User: How does an antibody grip a surface where small and hydrophobic helix residues lie among acidic side chains, beside a loop rich in basic ones? The target is a DHHA1 domain-containing protein from Mesangiospermae, and the binder is an Fv.

Target: MQKAVKVATEMADTAIADGKAFCISPIDVGLDPAAAREAVVKVMEKKGLPIMVFSKDAVTNKAVVYAGVPVNGDTSKGLEVSEWLTAALGPIKGRCGKGKGGLAQGQGTHATHMKEAMDIATEFASMKLR

Starting Fv: VH: EVQLQQSGTVLARPGASVKMSCEASGYTKRFVTFHWVKQRPGQGLEWIGAINPRNLDTSYIQKFKGKAKLTAVTSTTSVYMELSSLTNEDSAVYYCTLFDLLLLGTYWGQGTLVTVSA VL: EIVLTQSPVTLSVTPGDSVSLSCRASRDVAIQLHWFQQTSHESPRLLIKYVNKRQSGIPSRFSGSGSGTDFTLSINSVETEDFGMYFCQQLTFYTSTFGGGTKLEIK

Modelled complex:
Amino acid sequence: MQKAVKVATEMADTAIADGKAFCISPIDVGLDPAAAREAVVKVMEKKGLPIMVFSKDAVTNKAVVYAGVPVNGDTSKGLEVSEWLTAALGPIKGRCGKGKGGLAQGQGTHATHMKEAMDIATEFASMKLR
Amino acid sequence: EVQLQQSGTVLARPGASVKMSCEASGYTKRFVTFHWVKQRPGQGLEWIGAINPRNLDTSYIQKFKGKAKLTAVTSTTSVYMELSSLTNEDSAVYYCTLFDLLLLGTYWGQGTLVTVSA
Amino acid sequence: EIVLTQSPVTLSVTPGDSVSLSCRASRDVAIQLHWFQQTSHESPRLLIKYVNKRQSGIPSRFSGSGSGTDFTLSINSVETEDFGMYFCQQLTFYTSTFGGGTKLEIK
């Protein structure tokens, strides 16, 4: 059952309904980057907008973050996925992996600051897609 | 334009402590971190640590844990570094830098010279 | 701790020459690699951020390239104001390190 994909898709639908050109979504896949990637890819395929998902493990205080920016059309102009992810990783003291094809992933060790990370991700994308 | 103004030159004796300041202007206040860098005469750059002024979270490289203490006041654009138990090895210029997460840039202050002599 | 190794230690050139400065990281730093210039008696300044993005106000003769662990700063046609020290930095939000620097000097 792809519960994380369903949650991310619902968050993307909410973002579209709110007039946003991107989606920021918490999901519950623990520290599994492959599951996070699947959520990002499926939402981009279905909805065609930039998305960043966050999943944390409260016990270890760690988080996985996965971002995707479609490589086509106006939605990719001005928003670069590795820069977006790097900005978001700041508050959780994260490291960004090398991005490819509009996809990038990272890990953080201060997941208690995940709300600030999501706020930065929002402000960064808003500024770039204006 | 982002500008950082650091406090003035310090002359100190071994064993003392010094507290220096860094004040920033010309940036969005919401999403920045402040970093401190040491440079001894004729030497390279040595990263000390960083502080997030919004939540006061800090990070230090191991060499400076217990030597340097970074603080900030959440309602201001000022950050501080205290160096304790000074020795001659602490004589250096100390730079404050700002990393702006939204502009993806790093900006440098003018440096604070610390001289430790008996 | 991530070690950054810069080479050469010193590079002697004539104005008008084109040069490349190397920075090698002990592990993958993705795009979190930045370049700074320090001319005599001044604080360092940011030249190139995130491997290949020039900071506002930096002349186009400066460019950056690289991936993974190997990075290069290029200066096309060195000018007299370019002589000084160049440092690479990896900057995560956890900890940071600098390379040992490359001195660019007049031949």

Advisor: It has to cover nonpolar surface while leaving charged groups either paired or in water. Every structure and change in binding here comes from computation, not measurement. Binder residues carry HC or LC for the heavy or light chain, and unprefixed residues are the target's. Numbering runs sequentially along each chain.

User: Is binding preserved in the LC T92->Y/LC T95->W variant?

Advisor: In CDR-L3, LC T92 only grazes target R95, and LC T95 has no lasting contact. Predicted binding is preserved and greatly improved. LC Y92 rests against R95, while LC W95 still has no steady partner. Elsewhere, HC L101 gains A87 and I120 and LC A30 gains C96, though HC F31 loses E123 and HC N55 loses its hold on H113 and E116. An aromatic ring plausibly suits arginine's flat charged group, but neither mutation can be credited alone. Both enter the parent, the best design so far.

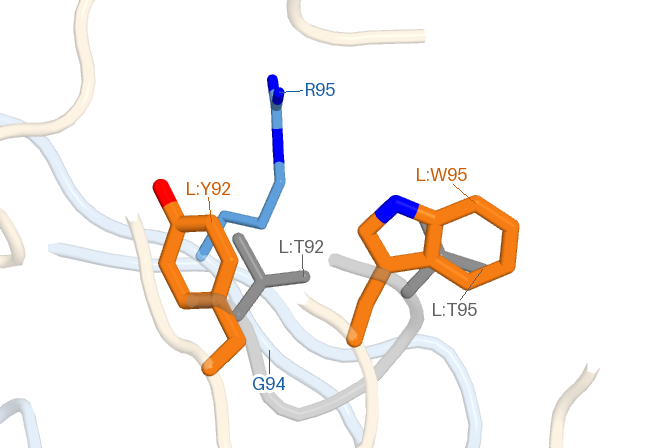
LC T92->Y/LC T95->W with target G94 and R95, showing old side chains in gray, new ones in orange and target residues in blue. These views use one predicted model apiece and draw its polar contacts as dashes; a bond that most other predictions lack is treated as absent in the text.

User: Does HC N55->T/LC Q32->P change the stability of the association?

Advisor: HC N55 now just brushes H113, whereas LC Q32 lies against T86 and hydrogen-bonds to it. The modelled association becomes much less stable. Neither replacement holds a contact, and the neighbouring LC A30 and LC I31 lose G97 and E83 respectively, although HC F31 gains E116. Proline cannot donate a hydrogen bond and may distort CDR-L1, but the HC mutation could contribute too. The parent stays.

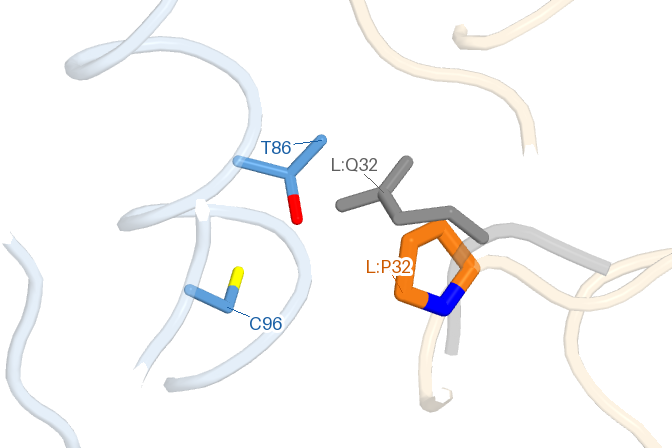
LC Q32->P with target T86 and C96.

User: Suppose HC N52->Y is introduced. What happens to binding?

Advisor: In the parent, HC N52 of CDR-H2 has no steady partner. Predicted binding increases. The tyrosine both leans on E116 and hydrogen-bonds to it, and HC F31 also picks up E116. The longer side chain probably spans a gap that asparagine cannot reliably bridge. This mutation is carried forward.

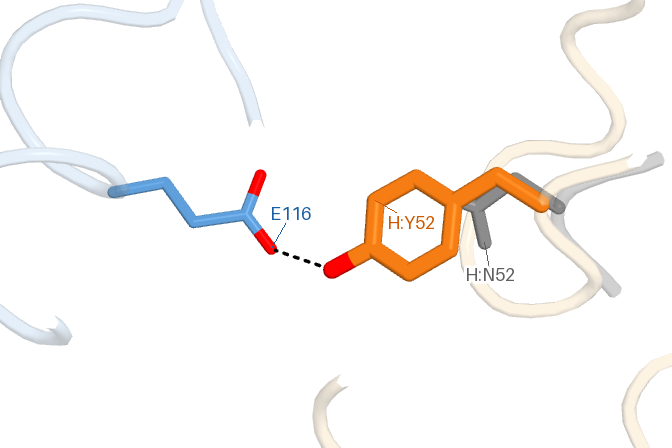
HC N52->Y with target E116.

User: Rate HC L104->T as a modification to binding.

Advisor: HC L104, in CDR-H3, sits against E83 and F124. The mutation is predicted to be very harmful. Threonine keeps F124 but loses E83. Being shorter and more polar, it likely fills the space between these helical residues poorly. Leucine stays.

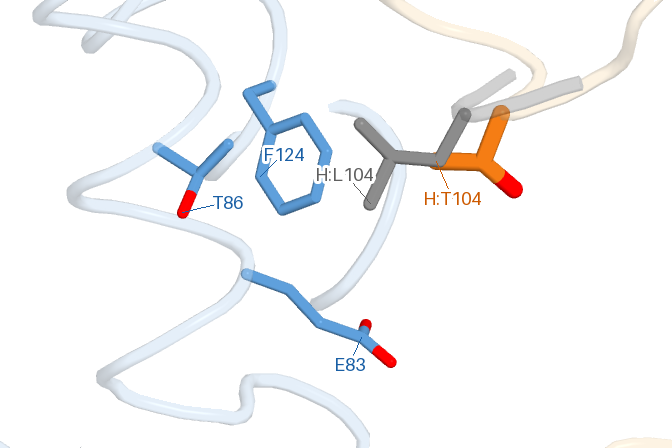
HC L104->T with target E83, T86 and F124.

User: Tell me what HC F31->Y does to affinity.

Advisor: HC F31, in CDR-H1, touches E116 and I120. The mutation raises computed affinity and joins the parent. Tyrosine touches the same residues, so the contacts do not explain the gain. Its hydroxyl may simply suit the acidic surroundings.

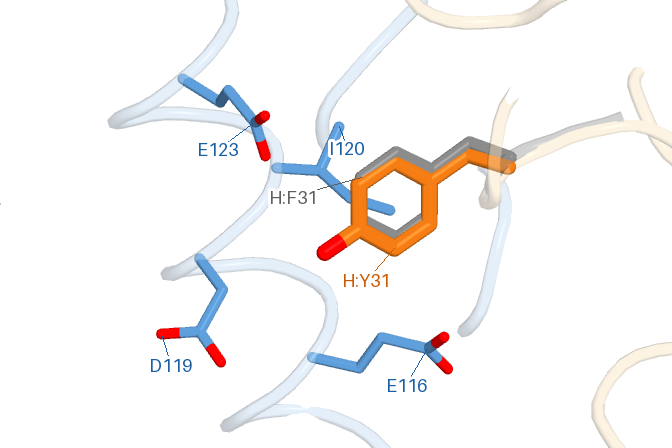
HC F31->Y with target E116, D119, I120 and E123.

User: With HC L101->K, would you call the result a stronger or weaker binder?

Advisor: HC L101, in CDR-H3, covers A87, G90 and I120. Much weaker is the prediction, so the parent is unchanged. The variant's placement on the target is too uncertain to describe new contacts. A reasonable inference is that this nonpolar patch cannot repay the cost of stripping water from a charged lysine.

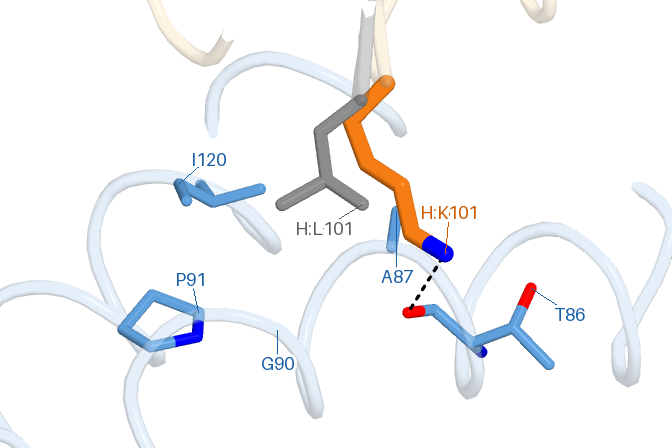
HC L101->K with target A87, G90, I120 and their neighbours.

User: Is binding preserved with HC L103->I/LC A30->G?

Advisor: HC L103 skims M127, and LC A30 nestles against the target loop at C96 and G97. Yes, predicted binding is essentially preserved. Isoleucine skims M127 too, while glycine makes only faint contact with C96, G97 and K98. The alanine methyl seems to matter little, unless the mutations offset each other. Neither is kept.

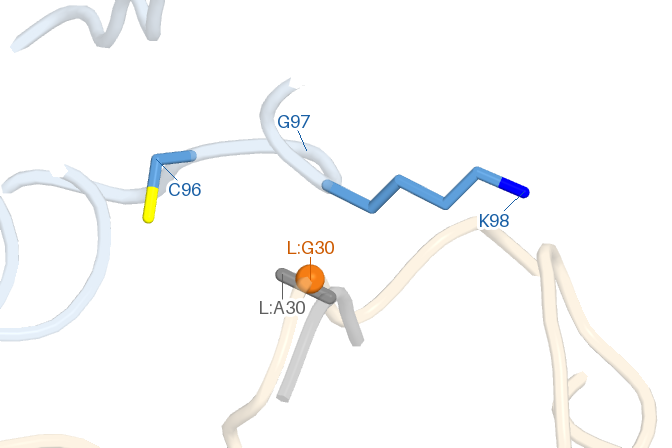
LC A30->G with target C96, G97 and K98.

User: Does LC F93->Y/LC Y94->E make the association more or less stable?

Advisor: In CDR-L3, LC F93 lies over G90 and LC Y94 along K93. Association is expected to become less stable, and the pair is dropped. LC Y93 has no lasting contact, and LC E94 touches K93 without forming a salt bridge. CDR-H2 gains contacts with K93, H113 and E116, but HC L101 loses A87 and I120, and LC A30 loses C96. The added polarity may shift the binder off the nonpolar patch, though this trial cannot separate the mutations.

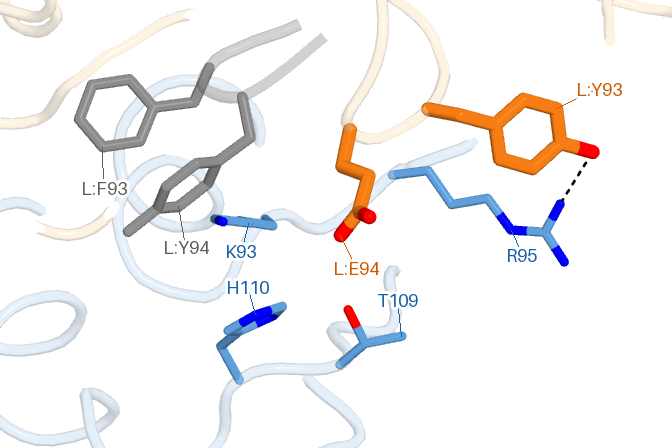
LC F93->Y/LC Y94->E with target K93, R95, T109 and H110, the old binder overlaid on the new pose.

User: What happens to binding if HC L101->P goes in?

Advisor: The leucine, as before, spans A87, G90 and I120. Computed binding decreases. Proline retains only A87, and LC Q32 loses its hydrogen bond to T86, although LC F93 gains P91. Being nonpolar is apparently not enough: leucine's reach, and perhaps its freer backbone, also seem to count. The parent keeps leucine.

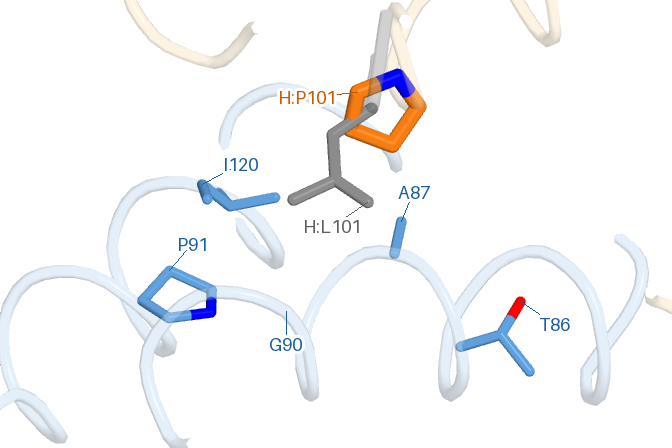
HC L101->P with target T86, A87, G90, P91 and I120.

User: How would you rate HC Y31->W?

Advisor: HC Y31 rests on E116 and I120. The mutation is most likely neutral for predicted binding. Tryptophan keeps both, hydrogen-bonds to E116 and extends to D119 and E123, while HC L103 settles onto M127. The cost of shielding acidic groups from water may cancel the benefit of wider contact. Tyrosine stays.

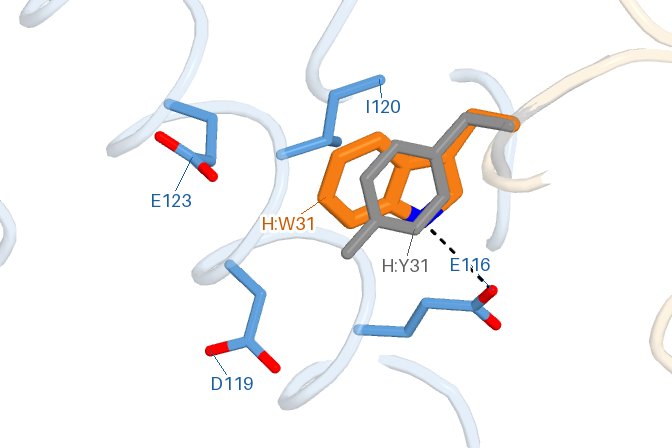
HC Y31->W with target E116, D119, I120 and E123.

User: What does LC K53->R/LC Y92->K do to affinity?

Advisor: LC K53, in CDR-L2, forms a salt bridge with E83, and LC Y92 lies against R95. The pair lowers predicted affinity and is not kept. Arginine preserves the bridge, but LC K92 leaves R95 and merely brushes G94, and the hydrogen bond from LC Q32 to T86 disappears. Replacing a ring with a positive charge beside R95 is a plausible cause, though it is not tested alone.

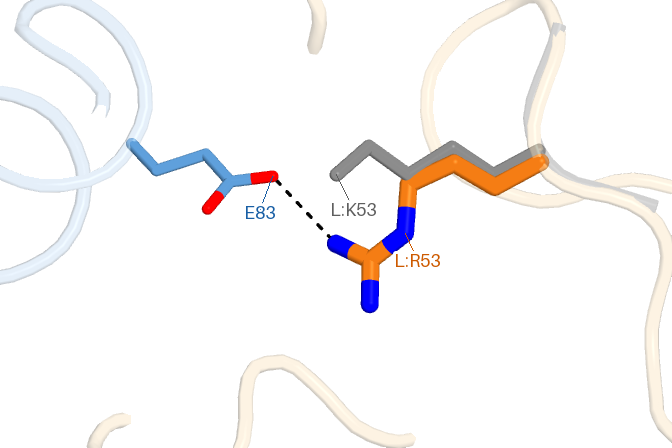
LC K53->R with target E83.

User: Would HC L101->Q/HC L103->W give a stronger or weaker binder?

Advisor: HC L101 covers A87, G90 and I120, while HC L103 hardly reaches M127. The modelled binder is much weaker. Glutamine touches A87 and hydrogen-bonds to the backbone of T86 and A87, but gives up G90 and I120. Tryptophan lies against M127, and LC Q32 loses its hydrogen bond to T86. Lost nonpolar coverage would fit the other HC L101 trials, although the bulky tryptophan may share the blame. The parent stands.

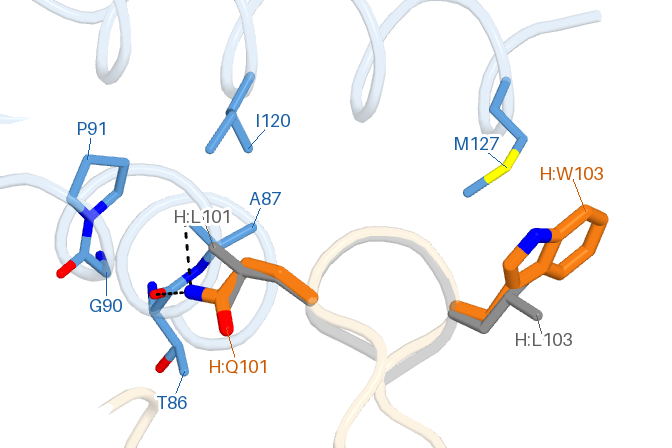
HC L101->Q/HC L103->W with target residues including T86, A87, G90, I120 and M127.

User: Does the LC Q90->D variant preserve binding?

Advisor: LC Q90, in CDR-L3, has only a glancing contact with R95. Yes, computed binding is essentially preserved. Aspartate finds no steady partner, LC A30 loses C96, and LC Q32 loses its packing against T86. The new charge is probably too poorly placed to pair with R95, and it is not carried forward.

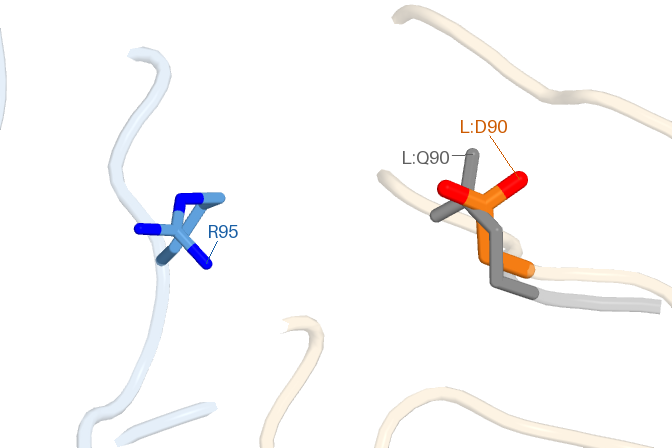
LC Q90->D with target R95.

User: Does LC I31->F alter the stability of the complex?

Advisor: LC I31, in CDR-L1, touches S82. No, predicted stability is about the same. Phenylalanine keeps S82 and adds C96 and K98, but LC A30 loses C96 and LC Q32 no longer packs against T86. The larger ring seems to gain contact at its neighbours' expense. Isoleucine stays.

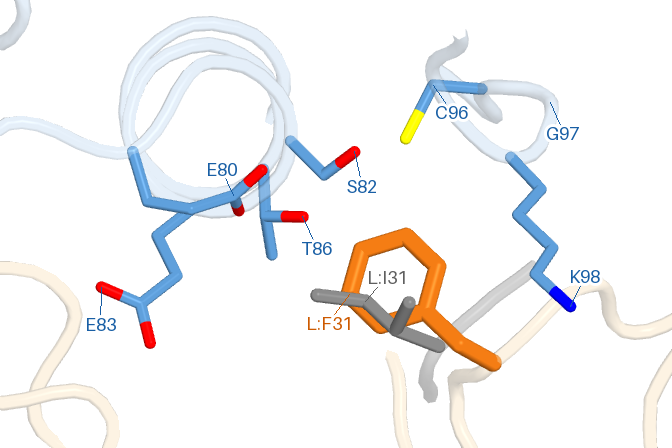
LC I31->F with target residues including S82, T86, C96 and K98.

User: Suppose HC Y52->L is made. What happens to binding?

Advisor: HC Y52 leans on E116 and hydrogen-bonds to it. Binding is predicted to decrease. Leucine makes no lasting contact, and HC L102 loses F124 and M127. Like asparagine, leucine probably falls short of E116, and its side chain offers no hydrogen bond donor. Tyrosine is retained.

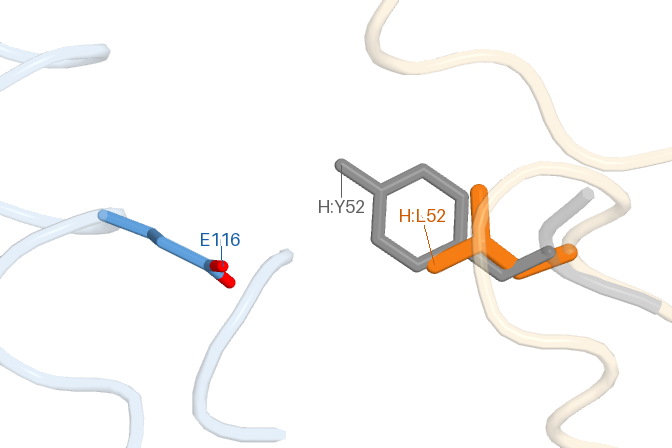
HC Y52->L with target E116.

User: Which design comes out best overall?

Advisor: It is the one carrying HC F31->Y/HC N52->Y/LC T92->Y/LC T95->W. It is predicted to bind far better than the starting Fv, and its interface is modelled with confidence.

Final Fv: VH: EVQLQQSGTVLARPGASVKMSCEASGYTKRYVTFHWVKQRPGQGLEWIGAIYPRNLDTSYIQKFKGKAKLTAVTSTTSVYMELSSLTNEDSAVYYCTLFDLLLLGTYWGQGTLVTVSA VL: EIVLTQSPVTLSVTPGDSVSLSCRASRDVAIQLHWFQQTSHESPRLLIKYVNKRQSGIPSRFSGSGSGTDFTLSINSVETEDFGMYFCQQLYFYWSTFGGGTKLEIK

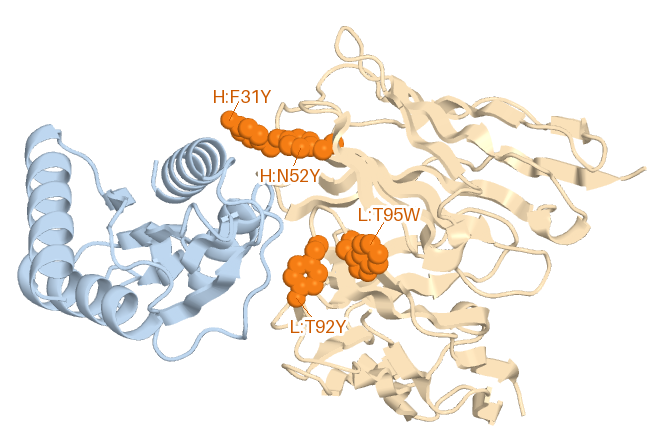
The whole final complex, with the target in pale blue, the binder in pale orange and side chains that differ from the start as orange spheres.

User: What does this target want from a binder?

Advisor: The predictions favor a hydrophobic CDR-H3 against the helices, with HC L101 over A87, G90 and I120 and HC L104 against E83 and F124. HC L102 adds contact with E123, F124 and M127, though no trial varies it.

Around that centre they favor aromatics: tyrosine at HC 52 to hydrogen-bond with E116, and tyrosine or tryptophan at HC 31. Paired mutations suggest, less firmly, keeping LC Y92 on R95, LC F93 on G90, LC Y94 on K93 and the LC Q32 hydrogen bond to T86. Salt bridges complete the modelled interface, although their individual worth is untested: HC R30 with E123, HC R54 with E116, HC D57 with K93 and LC K53 with E83.

The predictions argue against charged, polar or shorter replacements for HC L101 and against threonine at HC 104, and probably against proline at LC 32 or a positive charge at LC 92. Extra bulk at HC 31 or LC 31 widens contact without a further predicted gain, so side chains that fit their patch are favored over ones that merely touch more of the target.